The starting design is a 71-residue minibinder set against the D-alanyl-D-alanine carboxypeptidase VanY.

Target sequence: MDRAPEGKWIEKNAWKYGFILRYPSDKTDVTGIQYEPWHIRYVGLPHSTIMQKMNLALEEYLNYLKEEESISASIEGKKYTMSYYRFFQNKTMDVEIPLNEFREISVNNMDGVIMTTSS

Starting design: MSEKIKYKDLNEKFEIPLDMDLLREYLKDKSKKEQEEILAEFLKRLAEAFKNGSGGYITAEKILESLKKIQ

Backbone model:
């Protein structure tokens, strides 16, 4: 895998399309899983961009958003706002969505959803 | 804004174990530039399937097969 050009290309470029490398070689202490170059995870834009720029595994990014509750980033001239909402298992919740912006809702594997808006 | 979204049992996996042998076989007779263009289109289509939700059964294998037909 480390000698496969398609794998190396995916590792360097997948973030451009909303994917991350799920278990990077430098994050085993965080993920608990050894390097898996074949394993990508869809997280969507701008999340994959932010994670690449900040060198964050999924676990680190989710904790960062949970602690900050809301962050903003400008990427290629477009402003994104990411808001973390707690979602408790087996409970229905209502989320109000701003109508005047691009909106995307992402789920995590833990206890919340992320609402992403852009202008 | 009045739209309500209910989130219950949203544990669907977004994890994609790529079949690297299948990808390599598909790319083996392509130039490096062609390989990169094919991989970019592959990821673009895979991402669209996740964004649209219509591809709940769309797999990496199905997307690669559709790219064969374009060639």
């Amino acid at each position: 895998m480390d000698r496969a050009p398609e794998g190396k290309w995916i590792e360097k470029n997948a973030w451009k399309y909303g994917f991350i490398l799920r278990y990077p070689s430098d994050k085993t202490d965080v993920t608990g899983i050894q390097y898996e170059p074949w394993h990508i995870r869809y997280v969507g834009l701008p999340h994959s961009t932010i994670m690449q720029k900040m060198n964050l595994a999924l676990e680190e990014y989710l904790n960062y958003l949970k602690e900050e509750e809301s962050i903003s980033a400008s990427i290629e001239g477009k402003k994104y706002t990411m808001s973390y909402y707690r979602f408790f298992q087996n409970k229905t919740m209502d989320v109000e969505i701003p109508l005047n912006e691009f909106r995307e809702i992402s789920v995590n594997n833990m206890d919340g959803v992320i609402m992403t808006t852009s202008s | 804004m009045s739209e309500k979204i209910k989130y219950k049992d949203l544990n669907e996996k977004f994890e994609i174990p790529l079949d690297m042998d299948l990808l390599r076989e598909y790319l083996k007779d392509k130039s490096k530039k062609e390989q990169e263009e094919i991989l970019a289109e592959f990821l673009k289509r895979l991402a669209e399937a996740f964004k649209n939700g219509s591809g709940g059964y769309i797999t990496a294998e199905k997307i690669l097969e559709s790219l064969k037909k374009i060639q």

The binder's short strand pairs backbone to backbone with the target, binder Phe14 with target Tyr42 and binder Ile16 with target Ile40. Its third helix lies across target Trp9, Tyr17 and Phe19, while its first helix reaches toward target Phe87 and Ile105. All structures and binding outcomes here are computed predictions, not measurements, and only experiments could confirm them. Every swap is made in the binder, starting from the best design so far, called the parent sequence.

## Positions 7, 17, 23 and 43

What do Tyr7Trp, Pro17Gln, Leu23Glu and Leu43Glu do together? The design scores far below the parent sequence and is dropped. No reliable pose emerges, so its contacts cannot be read. Leu43 had rested among target Trp9, Ala14, Tyr17 and Phe19, where burying a charge is plausibly costly, though any of the swaps could contribute.

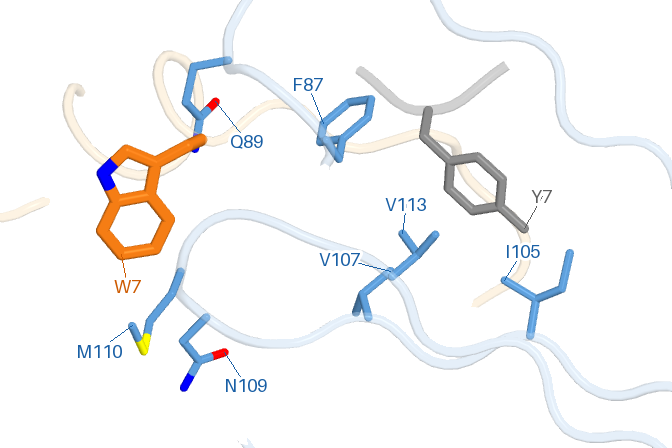
Tyr7Trp, laid onto the earlier pose near target Phe87 and Val113, with the old side chain gray, the new one orange and target residues blue. Dashes in these pictures mark polar contacts in a single prediction; the text goes by what most predictions agree on, which may be fewer bonds.

## Positions 8, 14 and 51

How do Lys8Ile, Phe14Asp and Lys51Glu fare? They are predicted to be harmless but no help, so the parent sequence stays. In a shifted pose, Ile8 finds target His47 and Ile114, and Glu51 hydrogen-bonds to target Tyr42, while binder Lys4 loses its salt bridge to target Asp94. Asp14 keeps the backbone bond to Tyr42, which needs no aromatic ring.

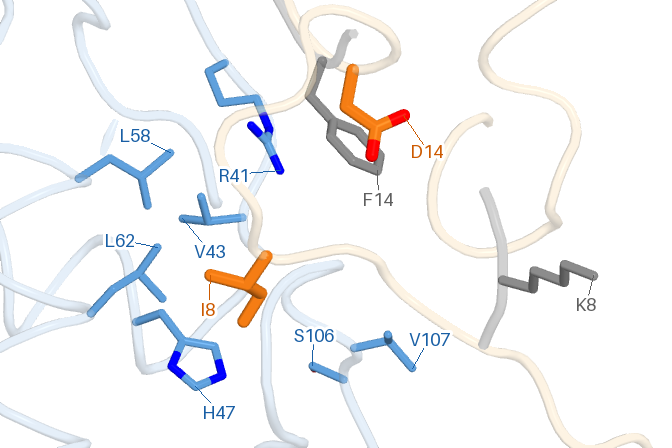
Lys8Ile and Phe14Asp near target Arg41, Val43 and His47, with the old binder laid onto the new pose.

## Positions 5 and 6

Do Ile5Gly and Lys6Arg matter? The design scores level with the parent sequence and is not kept. The pose moves, position 5 lets go of target Ile97 and Ile105, and position 6 leaves target Thr92. Those contacts seem dispensable, or are offset as binder Phe50 reaches target Phe19.

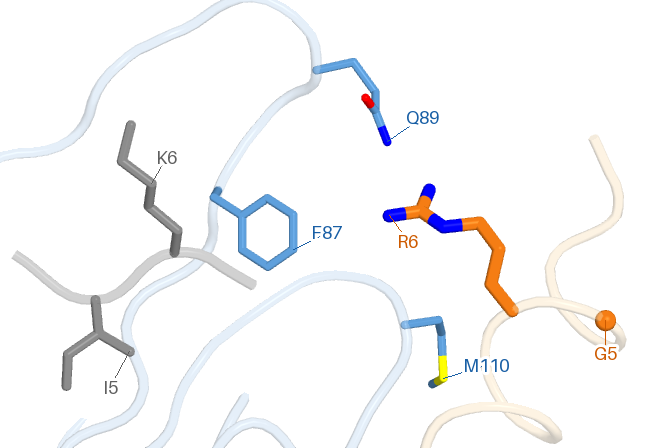
Ile5Gly and Lys6Arg near target Phe87, Gln89 and Met110, with the old binder laid onto the new pose.

## Positions 16 and 51

What follows from Ile16Val with Lys51Glu? The modelled interface improves, and this becomes the parent sequence. The smaller Val16 gives up target Phe19 but keeps its backbone bond and packing with target Ile40, and in the shifted pose binder Phe50 meets Phe19. Glu51 accepts a hydrogen bond from target Tyr42, which lysine only grazed, despite the like charge of target Glu104 nearby. Glu51 also appeared in a neutral design, so it cannot take sole credit.

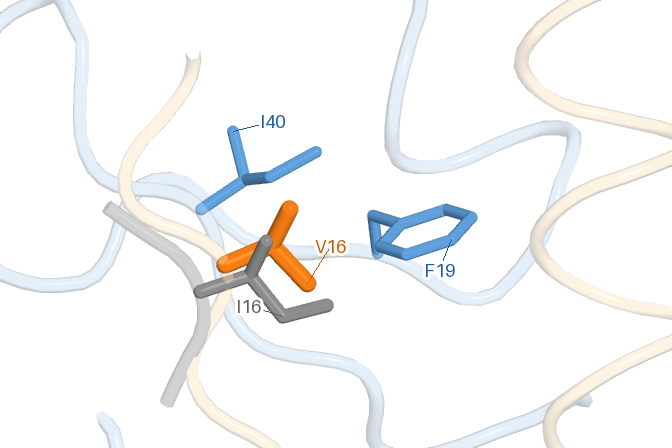
Ile16Val beside target Phe19 and Ile40.

## Positions 14, 39 and 43

What about Phe14Leu, Leu39Val and Leu43Ile, all hydrophobic exchanges? The calculation strongly disfavors them, and they are discarded. Each retains its target partners, and Ile43 even adds target Ile10, though binder Leu10 and Leu18 lose packing against target Asn108 and Trp38. The contacts hardly explain so large a drop. Valine and isoleucine branch close to the backbone, which may suit the third helix poorly.

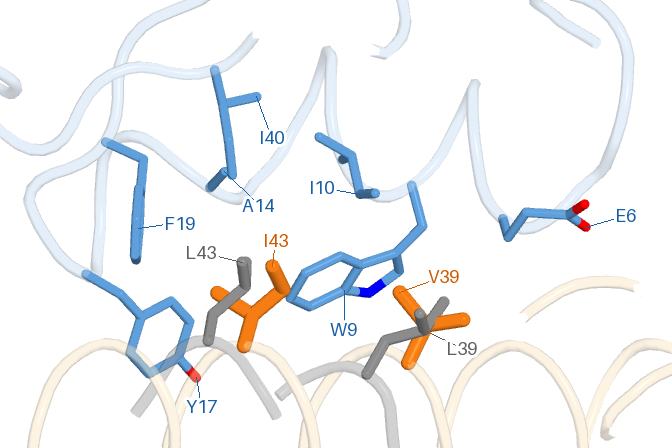
Leu43Ile and Leu39Val among target Glu6, Trp9, Ile10, Tyr17 and Phe19.

## Positions 5 and 8

Where do Ile5Gly and Lys8Ile lead? The predicted interface is about as good as before, and the parent sequence stands. Gly5 gives up target Ile105. Lys8, which in the parent's pose forms a salt bridge with target Glu104 and backbone bonds with Ile105 and Val107, becomes an isoleucine against target Val43 and His47. Polar contacts appear to be traded evenly for nonpolar packing.

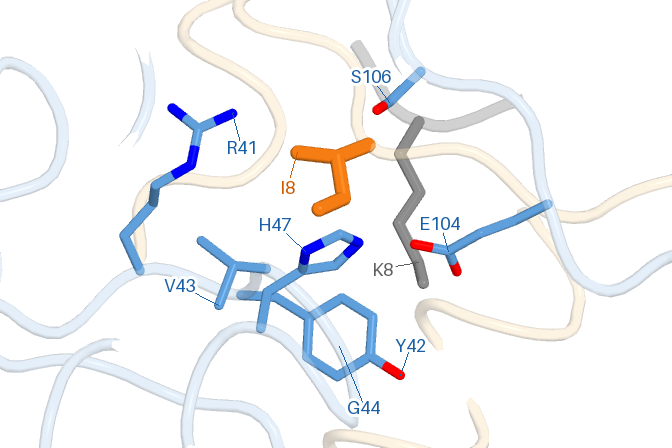
Lys8Ile near target Val43, His47 and Glu104.

## Positions 46, 47 and 50

How does the third helix take Leu46Gln, Ala47Tyr and Phe50Ile? They are predicted to destabilize the complex and are left behind. Gln46 brings a polar amide to target Phe19, Tyr47 trades Phe19 for target Tyr17, and Ile50 meets Phe19 and Tyr42 without a ring. This aromatic surface may prefer the original shapes. Binder Leu10 and Phe14 also lose contacts.

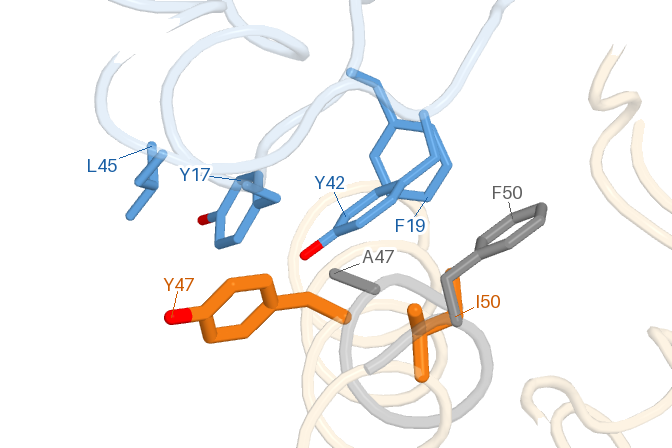
Ala47Tyr and Phe50Ile against target Tyr17, Phe19 and Tyr42.

## Positions 9, 23, 43 and 44

What comes of Asp9Glu, Leu23Phe, Leu43Val and Lys44Arg? The modelled interface deteriorates sharply, so none is retained. Glu9 and Phe23 make little or no target contact, and Arg44 lies on target Tyr17 as lysine did. The shorter Val43 no longer reaches target Ala14, and binder Leu39 loses target Ile10. An underfilled hydrophobic patch is a plausible cause.

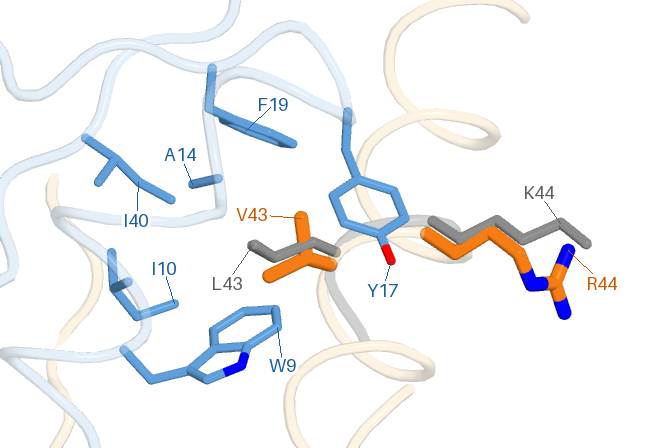
Leu43Val and Lys44Arg near target Trp9, Ala14, Tyr17 and Phe19.

## Positions 5, 8, 10 and 54

What happens when Ile5Gly and Lys8Ile join Leu10Pro and Ser54Glu? The design scores above the parent sequence and replaces it. The contacts do not say why: the pose shifts, Gly5, Ile8 and Glu54 have no lasting target partner, and Pro10 keeps target Asn108 while losing leucine's backbone bonds to Arg41 and Val107. Since the first two swaps were neutral as a pair, the gain probably involves one or both of the others. Proline might stiffen the loop leading into the strand.

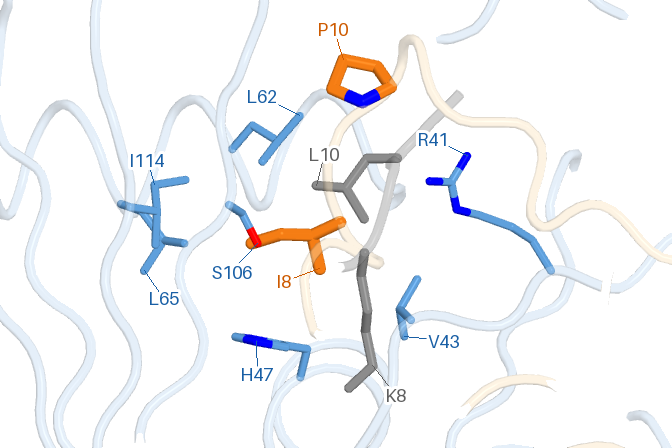
Lys8Ile and Leu10Pro near target Arg41, His47 and Leu62, with the old binder laid onto the new pose.

## Positions 40 and 50

What is the effect of Ala40Ser and Phe50Arg? The pair is predicted to be harmful and is set aside. Ser40 stays on target Trp9 and adds a hydrogen bond to target Tyr17, but Arg50 holds only target Tyr42, losing Phe19. The new bond may not repay the loss of aromatic packing.

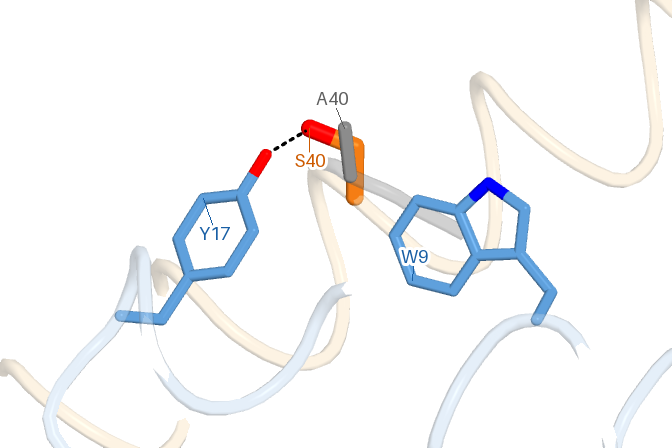
Ala40Ser beside target Trp9 and Tyr17.

## Positions 6, 18, 20 and 50

How do Lys6Arg, Leu18Arg, Met20Phe and Phe50Pro compare? They score far below the parent sequence, which remains. The binder shifts and Arg6 gains target Tyr42, but Arg18 loses target Ile40 and the backbone bond to Trp38, while Phe20 leaves target Glu6 and Trp38. Pro50, a poor fit within a helix, abandons target Phe19 and Tyr42, and binder Glu51 loses its hydrogen bond. Several anchors seem to give way together.

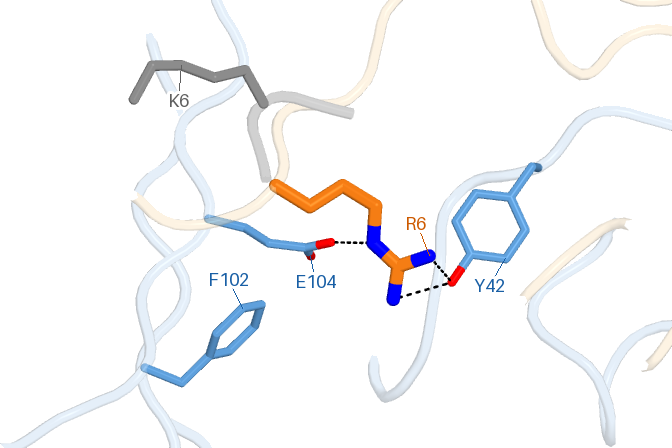
Lys6Arg near target Tyr42, Phe102 and Glu104, with the old binder laid onto the new pose.

## Positions 12, 15, 17 and 24

What do Glu12Leu, Glu15Asp, Pro17Ile and Arg24Glu bring? The calculation disfavors them, and they go no further. In a shifted pose, Leu12 has no steady partner and Ile17 leans on target His39. The shorter Asp15 keeps its salt bridge to target Arg41 but loses Arg22 and the hydrogen bond to His39. Glu24 replaces a salt bridge to target Glu6 with facing negative charges, a likely penalty.

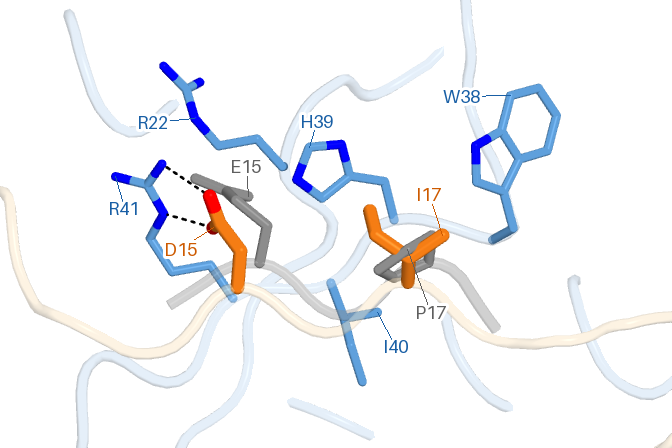
Glu15Asp and Pro17Ile near target Arg22, His39 and Arg41.

## Positions 6, 30 and 66

Do Lys6Arg, Lys30Phe and Ser66Val make a difference? Together they are predicted to stabilize the complex, giving a new parent sequence. Arg6 only brushes target Phe102, and the other two have no steady target contact, so the effect looks indirect. As the pose shifts, binder Ile8 reaches target Leu58, and binder Lys4 and Glu12 gain backbone hydrogen bonds to target His47 and Arg41, respectively.

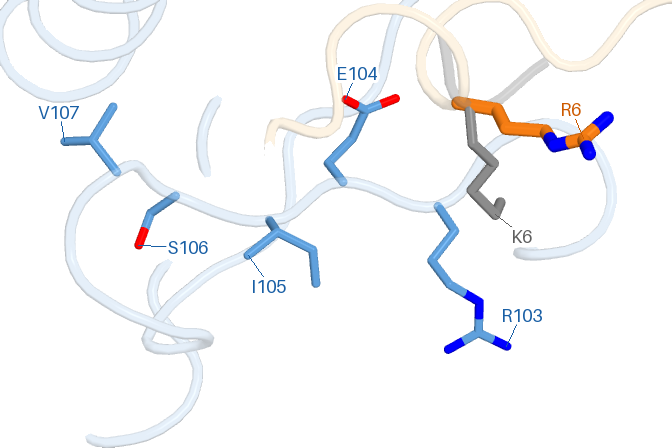
Lys6Arg near target Arg103, Glu104 and Ile105.

## Positions 46 and 50

How are Leu46Phe and Phe50Tyr received? The modelled interface deteriorates, and the parent sequence is kept. Phe46 makes fuller contact with target Phe19, and Tyr50 retains Phe19 and Tyr42. Yet the recent bonds from binder Lys4 and Glu12 vanish, as does the contact of Pro10 with target Leu62. Extra bulk here may unseat the binder elsewhere.

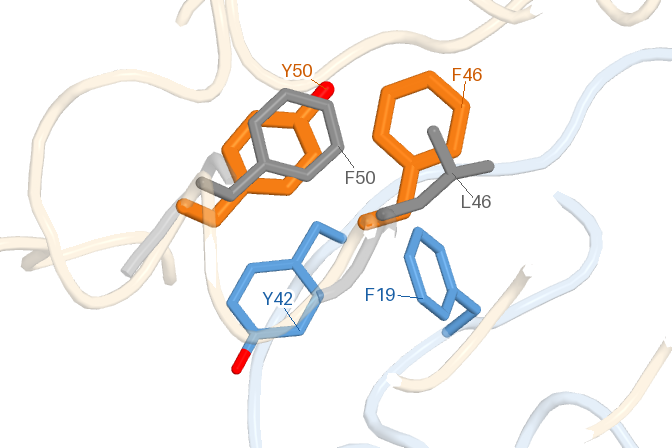
Phe50Tyr and Leu46Phe against target Phe19 and Tyr42.

## Positions 1, 8, 44 and 51

What results from Met1Tyr, Ile8Leu, Lys44Leu and Glu51Val? They are predicted to be very harmful and are not adopted. The pose shifts, with Tyr1 just grazing target Arg103. Leu8 gains target Ser106 but loses Leu58 and Leu62, Leu44 nearly leaves target Tyr17, and Val51 cannot hydrogen-bond to target Tyr42. Added hydrophobicity apparently does not make up for a poorer fit.

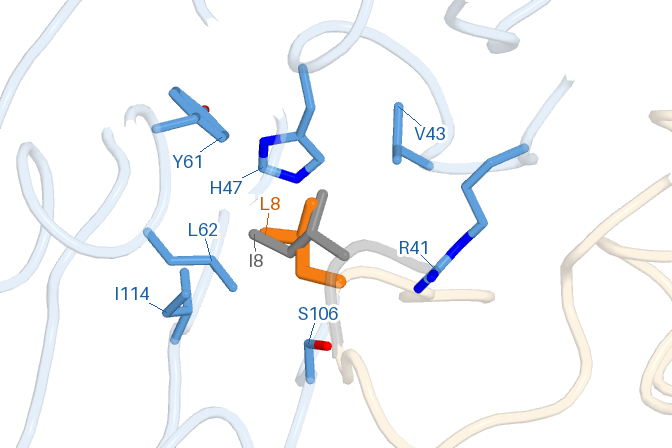
Ile8Leu among target Val43, His47, Tyr61, Leu62 and Ile114.

## Positions 17, 18, 43 and 51

Where do Pro17Val, Leu18Phe, Leu43Ile and Glu51Met leave the design? It scores far below the parent sequence and is dropped. Val17 meets target His39, and Phe18 and Ile43 keep their partners in a shifted pose, while Met51 loses the hydrogen bond to target Tyr42. Contacts only partly explain the fall, but every design replacing Leu43 has done much worse, always alongside other swaps.

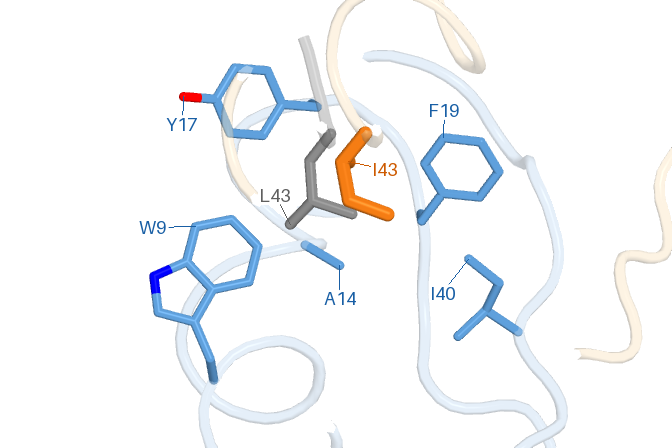
Leu43Ile among target Trp9, Ala14, Tyr17 and Phe19.

## What VanY asks of a binder

The best design carries Ile5Gly, Lys6Arg, Lys8Ile, Leu10Pro, Ile16Val, Lys30Phe, Lys51Glu, Ser54Glu and Ser66Val. It scores far above the start, and its interface is predicted with confidence.

Final design: MSEKGRYIDPNEKFEVPLDMDLLREYLKDFSKKEQEEILAEFLKRLAEAFENGEGGYITAEKILEVLKKIQ

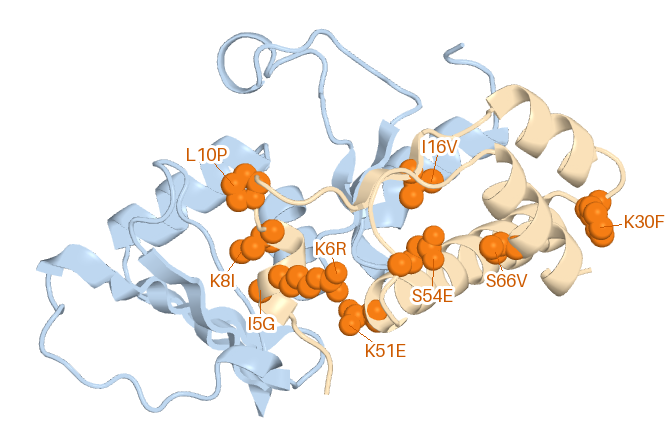
The whole final complex, with the target pale blue, the binder pale orange and side chains that differ from the start as orange spheres.

The predictions favor a binder whose residues 14, 16 and 18 bond through their backbones to target Tyr42, Ile40 and Trp38, with compact hydrophobic side chains at 16 and 18. On the third helix, they favor Leu39 against target Trp9 and Ile10, Leu43 among Trp9, Ala14, Tyr17 and Phe19, and a small Ala47 and aromatic Phe50 over Phe19 and Tyr42. Binder Ile8 suits the largely nonpolar site around target Val43, Leu58, Tyr61, Leu62 and Ile114.

The favored polar partners are binder Glu15 for target His39 and Arg41, Arg24 for target Glu6, and Glu51 for target Tyr42. These preferences are inferred from grouped swaps. With that caution, the calculations argue against charge or early branching at position 43, replacing Phe50, extra bulk at 46 or 47, an acid facing target Glu6, and giving up the hydrogen bond at 51.